# Mutating a minibinder against an ASCH domain-containing protein

The target is an ASCH domain-containing protein from an unclassified Desulfovibrio.

Target sequence: MNRFDSPVLISVKPHFSQLIADGKKTVELRKKIPANLIGRMVYIYSTRPDAKIIGFFEVKAVEYLPIEDLWLRVRAVACMNENDFFSYYSKKTTGYAIFFQEFVSLKKPISLCTLRKRKPGFIPPQNYHYINPDELLKGESPKLSL

Starting minibinder sequence: MTEDLTPEDRRFLRYIAFLLVLLGDPNAGETAEAVVAYLANRKRGRRDPEVERLAAAFKRQHPVLYRLVRRQLGQ

Every structure and binding outcome described here is a computational prediction, not a measurement.

Step 1. Compared with the starting design, which is the first parent, the binder mutation L65I is a predicted loss. In the parent, L65 on helix 4 rests against target F56, whereas the variant cannot be placed reliably on the target. Isoleucine is just as hydrophobic but branches closer to the backbone, so side-chain shape or helix stability may be what suffers. The binder keeps L65.

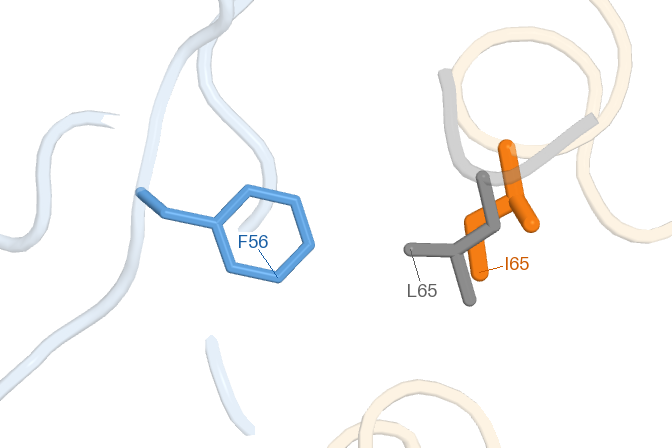
Binder mutation L65I beside target F56, with the old side chain in gray, the new one in orange and the target residue in blue. Throughout, dashed lines are the polar contacts of just the one model drawn; the text goes by what most predictions agree on, which may be fewer bonds.

Step 2. The L5Y variant shows essentially unchanged predicted binding. Binder L5 lies in a loop and only grazes target L146, and the tyrosine finds no lasting partner. A larger ring seems to offer little this far out on the rim, and the parent stays.

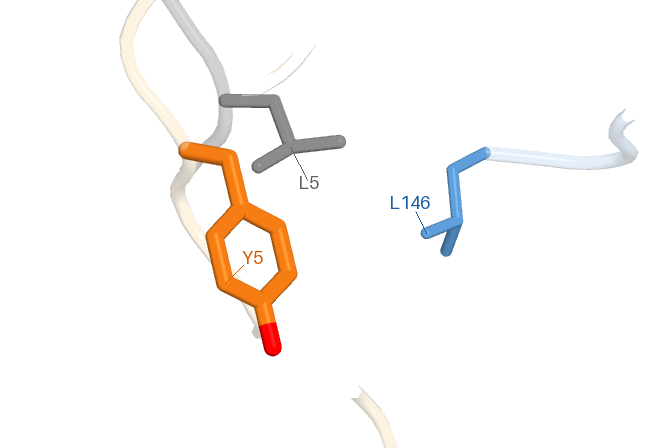
Binder mutation L5Y, shown with target L146.

Step 3. The binder with R10L is a weaker predicted hit than the parent. R10, on helix 1, lies against target L146, but with leucine there is no dependable model of the complex. Leucine might seem a natural partner for another leucine, so that contact alone does not explain the loss. The reach or charge of arginine may matter, and R10 is retained.

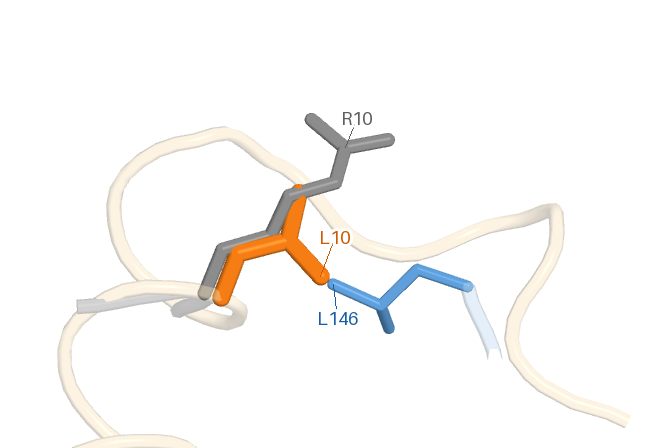
The R10L variant overlaid on the parent's pose, near target L146.

Step 4. Relative to the parent, R14V+F18Q+L23W is predicted to strongly disfavor complex formation. All three positions are on helix 1, where R14 meets target L144, F18 meets target L137, and L23 sits against target V104 and L106. The variant has no convincing bound arrangement. A shorter side chain at 14, a polar one at 18 or a bulky one at 23 could each disturb this packing, and their effects cannot be separated. None is kept.

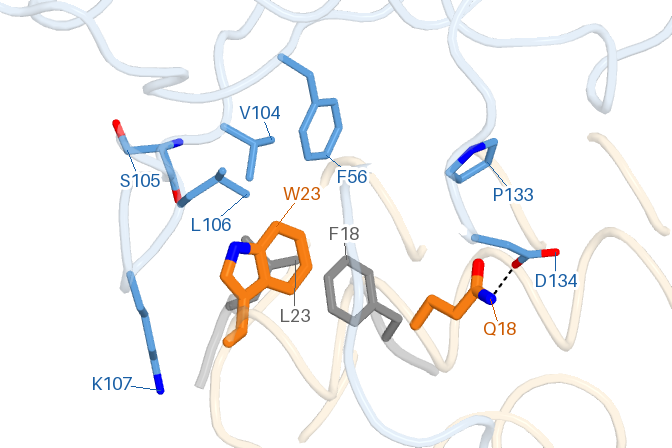
Binder mutations L23W and F18Q, with target residues including F56, V104, L106 and P133.

Step 5. The computed binding outcome for T6L, set against the parent, is a wash. Neither threonine nor leucine at this loop position holds a steady contact with the target. Binder F18 picks up a contact with target E140, to no evident benefit, and T6 stays.

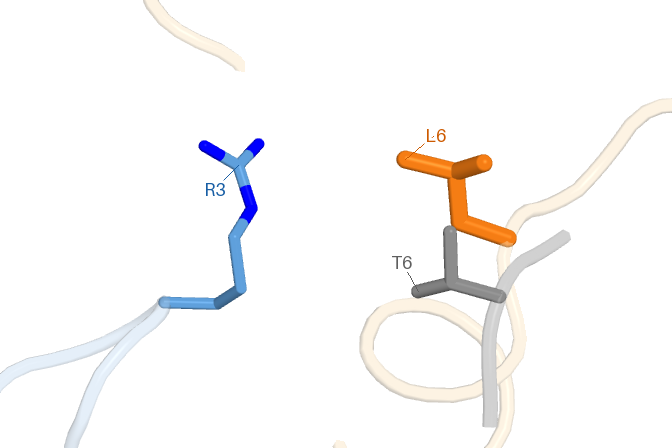
Binder mutation T6L, shown with target R3.

Step 6. The F12M+R14V+L22K variant shows far poorer predicted binding. On the parent's helix 1, F12 touches target F4 and R14 touches target L144, while L22 nestles among target L106, K108 and I110 and forms backbone hydrogen bonds with K107 and K108. The variant does not dock reliably. Putting a lysine into a partly hydrophobic site flanked by target lysines is one plausible cause, although R14V is shared with step 4 and is also suspect. The set is dropped.

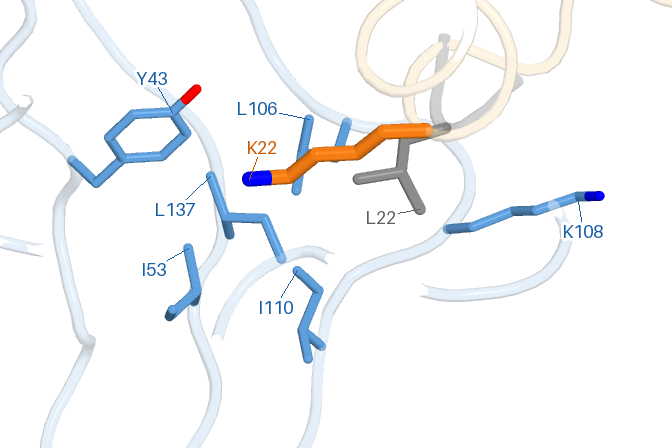
L22K in the variant overlaid on the parent's pose, with target residues including L106, K108, I110 and L137.

Step 7. The binder with L5E+L23R+E33K is modelled as a much weaker hit than the parent. Loop residue L5 hardly reaches the target, but L23 covers target V104 and L106, and E33 on helix 2 lies along target L144 and S145, hydrogen bonding to the latter's backbone. No trustworthy complex emerges for the variant. Burying a charge at 23 or reversing one at 33 could account for this, though neither is tested alone. The parent stands.

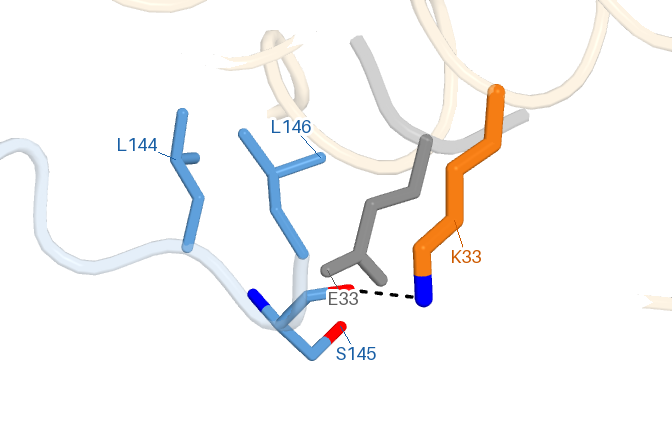
Binder mutation E33K beside target L144, S145 and L146.

Step 8. Relative to the parent, F12M alone seems to leave predicted complex formation unaffected. Methionine takes over the contact with target F4, suggesting that a flexible hydrophobic chain can stand in for the ring. Elsewhere, binder R14 trades target L144 for a salt bridge with D134, and binder F18 and L68 reach target E140 and F4, respectively. F12M is not adopted, but its neutrality points toward R14V, L22K or a combined effect in step 6.

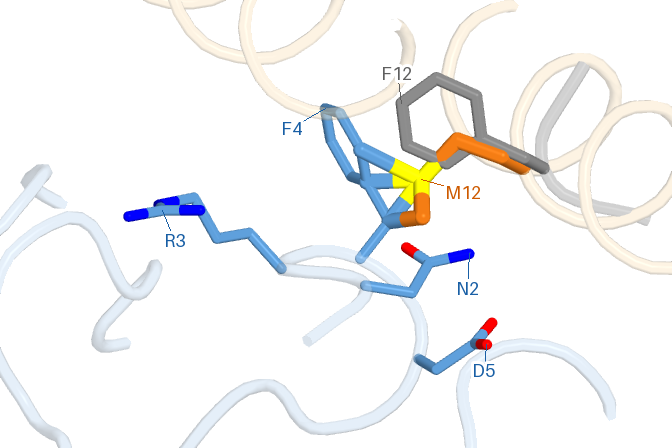
Binder mutation F12M with target N2, R3, F4 and D5.

Step 9. With the parent as the point of comparison, the predicted outcome for F18S is a gain. The phenylalanine on helix 1 leans on target L137. Serine keeps that contact, adds target E140, and hydrogen bonds to both the backbone and the side chain of target S141. Binder L13, L19 and L22 also gain contacts with target L146, L137 and E140, respectively, although binder R11 loses its salt bridge to target D134. A small hydroxyl-bearing residue probably lets this target loop settle closer while satisfying its polar groups. The F18S variant becomes the parent.

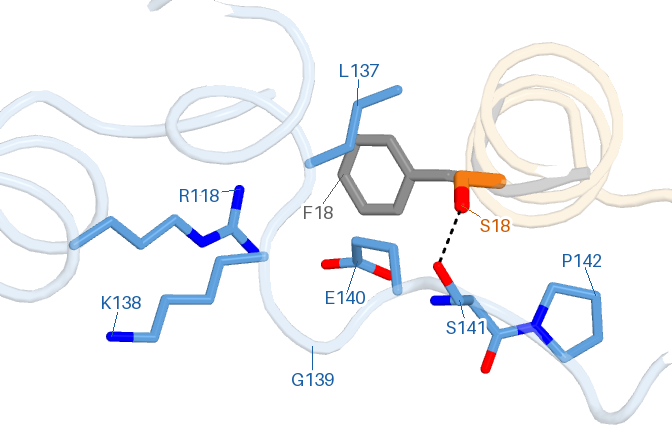
Binder mutation F18S, with target residues including L137, E140, S141 and P142.

Step 10. The R10K variant shows about the same computed binding as the new parent. Binder R10 now only brushes target L146. Lysine packs against it more fully, and the salt bridge from binder R11 to target D134 returns. Together with the loss for leucine, this suggests that a long, positively charged side chain suits position 10. The parent keeps arginine.

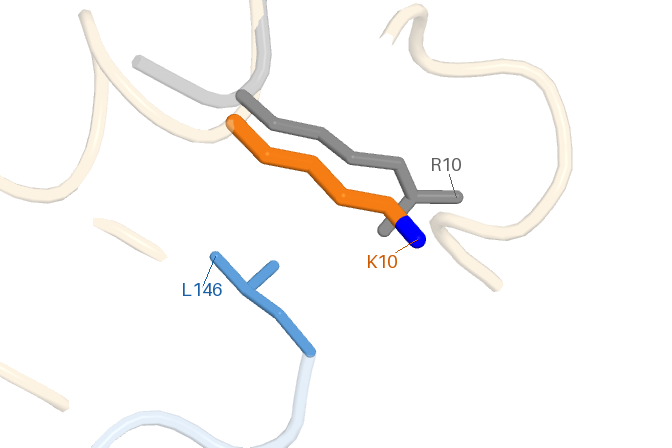
Binder mutation R10K beside target L146.

Step 11. The binder with L19K+A28R+Q72S is expected to be a far weaker hit than the parent. L19 on helix 1 sits against target Y43, F56 and L137, A28 on helix 2 skims target P142, and Q72 on helix 4 hydrogen bonds to the backbone of target F4. The variant lacks a well-defined binding mode. A charge in the hydrophobic patch around position 19 is a likely cause, but crowding at 28 or a lost hydrogen bond at 72 may contribute. All three are discarded.

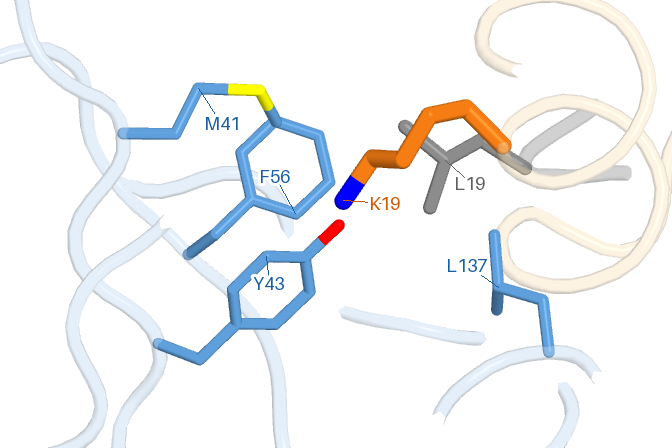
L19K in the variant overlaid on the parent's pose, with target M41, Y43, F56 and L137.

Step 12. Relative to the parent, L23F appears in the models to sharply disfavor complex formation. Binder L23 fits against target V104 and L106, and with phenylalanine the binder's placement becomes uncertain. Because this mutation comes alone, it indicates that hydrophobicity is not enough here, perhaps because the site has no room for a rigid ring. L23 remains.

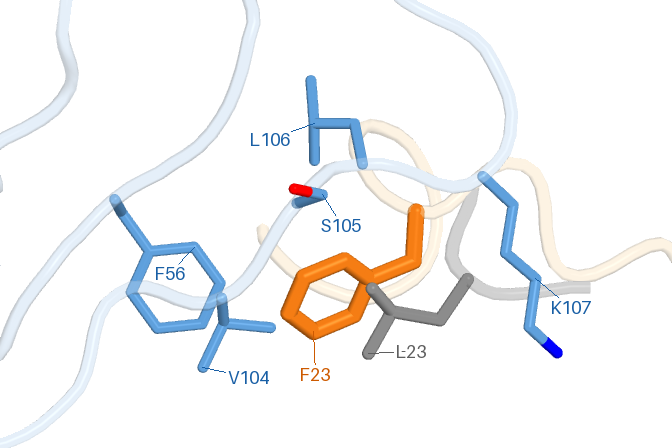
Binder mutation L23F with target F56 and V104 through K107.

Step 13. The modelled binding outcome for D9E is a gain over the parent. D9, early in helix 1, has no stable target partner, while glutamate, longer by one methylene, reaches target M1. Binder F12 also meets that methionine, and binder R71 and Q72 form backbone-mediated hydrogen bonds with target N2. In exchange, binder S18 loses its bond to the side chain of target S141, and binder L19 loses target F56. The charge is unchanged, so the benefit may come from better engagement of the target's N-terminus or from glutamate's greater preference for helices. D9E joins F18S in the parent.

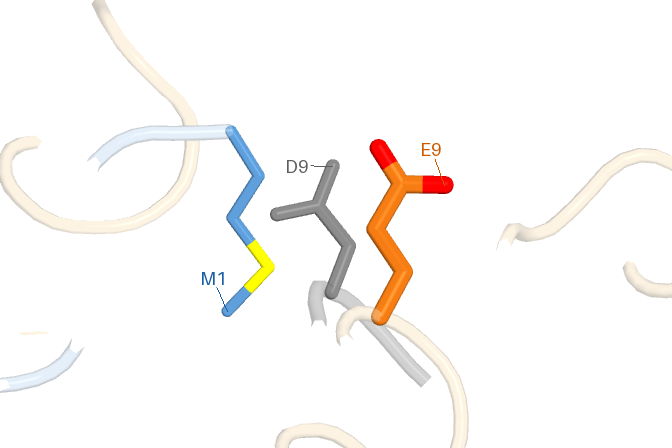
Binder mutation D9E beside target M1.

Step 14. The L22Y variant shows no clear change in predicted binding. Tyrosine preserves the backbone hydrogen bonds to target K107 and K108 and the packing against K108, I110 and E140. It exchanges target L106 for L137 and adds a hydrogen bond to target R118. Nearby contacts shift too: binder S18 gives up target E140 and the S141 backbone for the S141 side chain, and binder L19 swaps target Y43 for F56. The gains and losses may simply cancel, and the parent is unchanged.

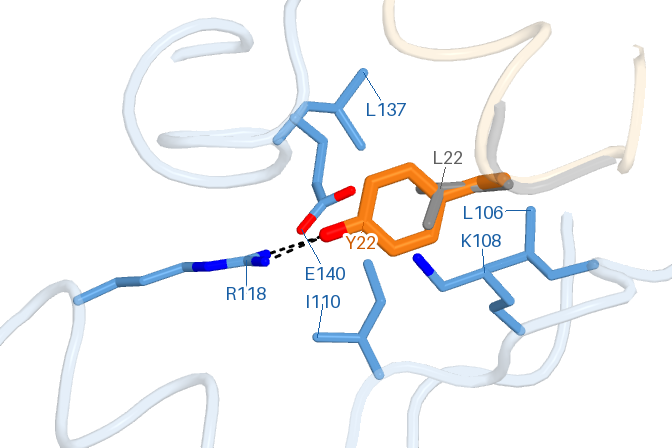
Binder mutation L22Y among target L106, K108, I110, R118, L137 and E140.

Step 15. The binder with L22Y+L68Y+L73F is a stronger predicted hit than the parent. Y22 makes the same contacts as in step 14. On helix 4, Y68 keeps leucine's contact with target M41 and extends to E58, while position 73 moves from target M1 to F4, where two aromatic rings can now meet. Binder E8 and E9 also gather on target F4, and binder Y15 leaves it for target P7. Since L22Y alone is neutral, the gain presumably needs one or both helix 4 mutations, possibly in concert with Y22. All three are carried forward.

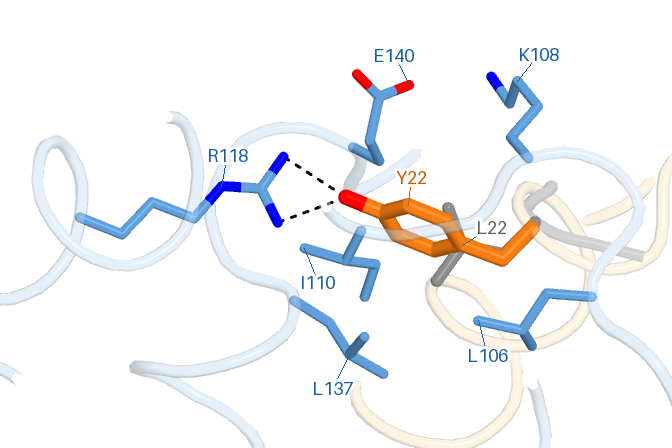
L22Y within the triple variant, with target L106, K108, I110, R118, L137 and E140.

Step 16. Relative to this parent, L19G+L23M+G29F is computed to heavily disfavor complex formation. Binder L19 covers target M41, Y43 and F56, and binder L23 covers target F56, V104 and L106. G29 on helix 2 lies just within reach of target P142, K143 and L144. The variant yields no credible bound structure. Glycine at 19 removes a hydrophobic side chain and may loosen the helix, methionine may fit less well at 23, and a ring at 29 could crowd the target's tail. The cause is unresolved, and the set is rejected.

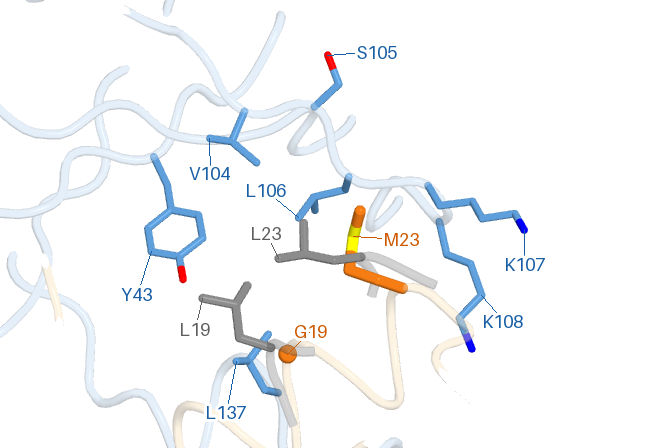
L23M and L19G in the variant overlaid on the parent's pose, with target residues including Y43, V104, L106 and L137.

Step 17. Against the current parent, the predicted outcome for R10K is again a wash. Lysine once more rests on target L146, which arginine only skims. Binder R14 and A17 gain target L146 and L144, respectively, while binder L13 loses target L144 and binder L19 loses target Y43. The two basic residues appear interchangeable here, and R10 stays.

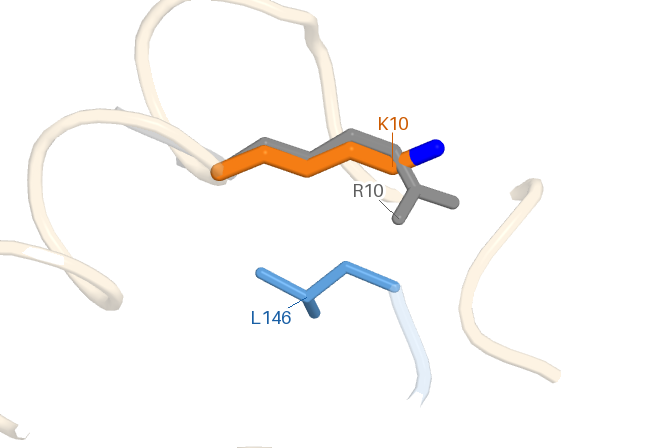
Binder mutation R10K, shown with target L146.

The best design overall is the one from step 15. It carries D9E+F18S+L22Y+L68Y+L73F, has a confidently modelled interface, and is predicted to bind far better than the starting design.

Final minibinder sequence: MTEDLTPEERRFLRYIASLLVYLGDPNAGETAEAVVAYLANRKRGRRDPEVERLAAAFKRQHPVLYRYVRRQFGQ

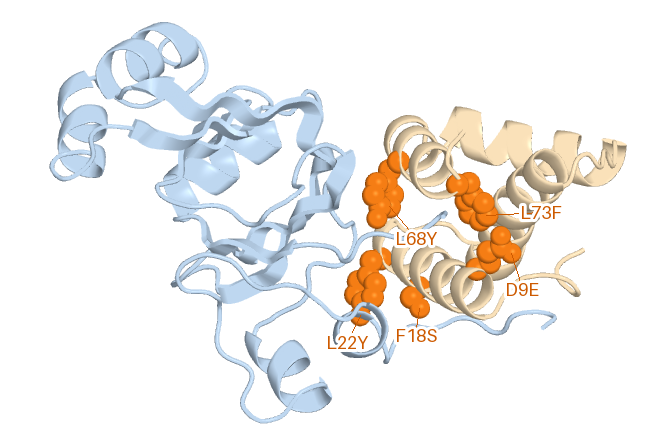
The whole final complex, with the target in pale blue, the binder in pale orange and the side chains that differ from the start as orange spheres.

The predictions favor a binder whose helix 1 presents a closely fitted hydrophobic face. Binder Y15, L19 and L23 together cover target M41, Y43, F56, V104, L106 and L137, with Y15 also hydrogen bonding to target Y43. Beside this core, binder position 18 does better with a small hydrogen-bonding serine than with phenylalanine, and position 22 accepts leucine or tyrosine while its backbone pairs with target K107 and K108.

Around the edges, the favored design holds the target's C-terminal tail with L13, A17, V21, A28 and E33, and surrounds target F4 with E8, E9, F12, Q72 and F73. Glutamate is preferred to aspartate at binder position 9, methionine is tolerated at 12, and aromatics at 22, 68 and 73 are favored as a set. Binder arginines answer the target's acidic residues, R11 pairing with D134, R67 with E58 and E102, and R71 with E58, although no step tests them directly.

The predictions argue against phenylalanine at binder position 23, isoleucine at 65, and leucine in place of arginine or lysine at 10. Positive charges at 19, 22 or 23 also look unfavorable, though that evidence comes only from combined mutations. Larger hydrophobic side chains at loop positions 5 and 6 bring no predicted benefit.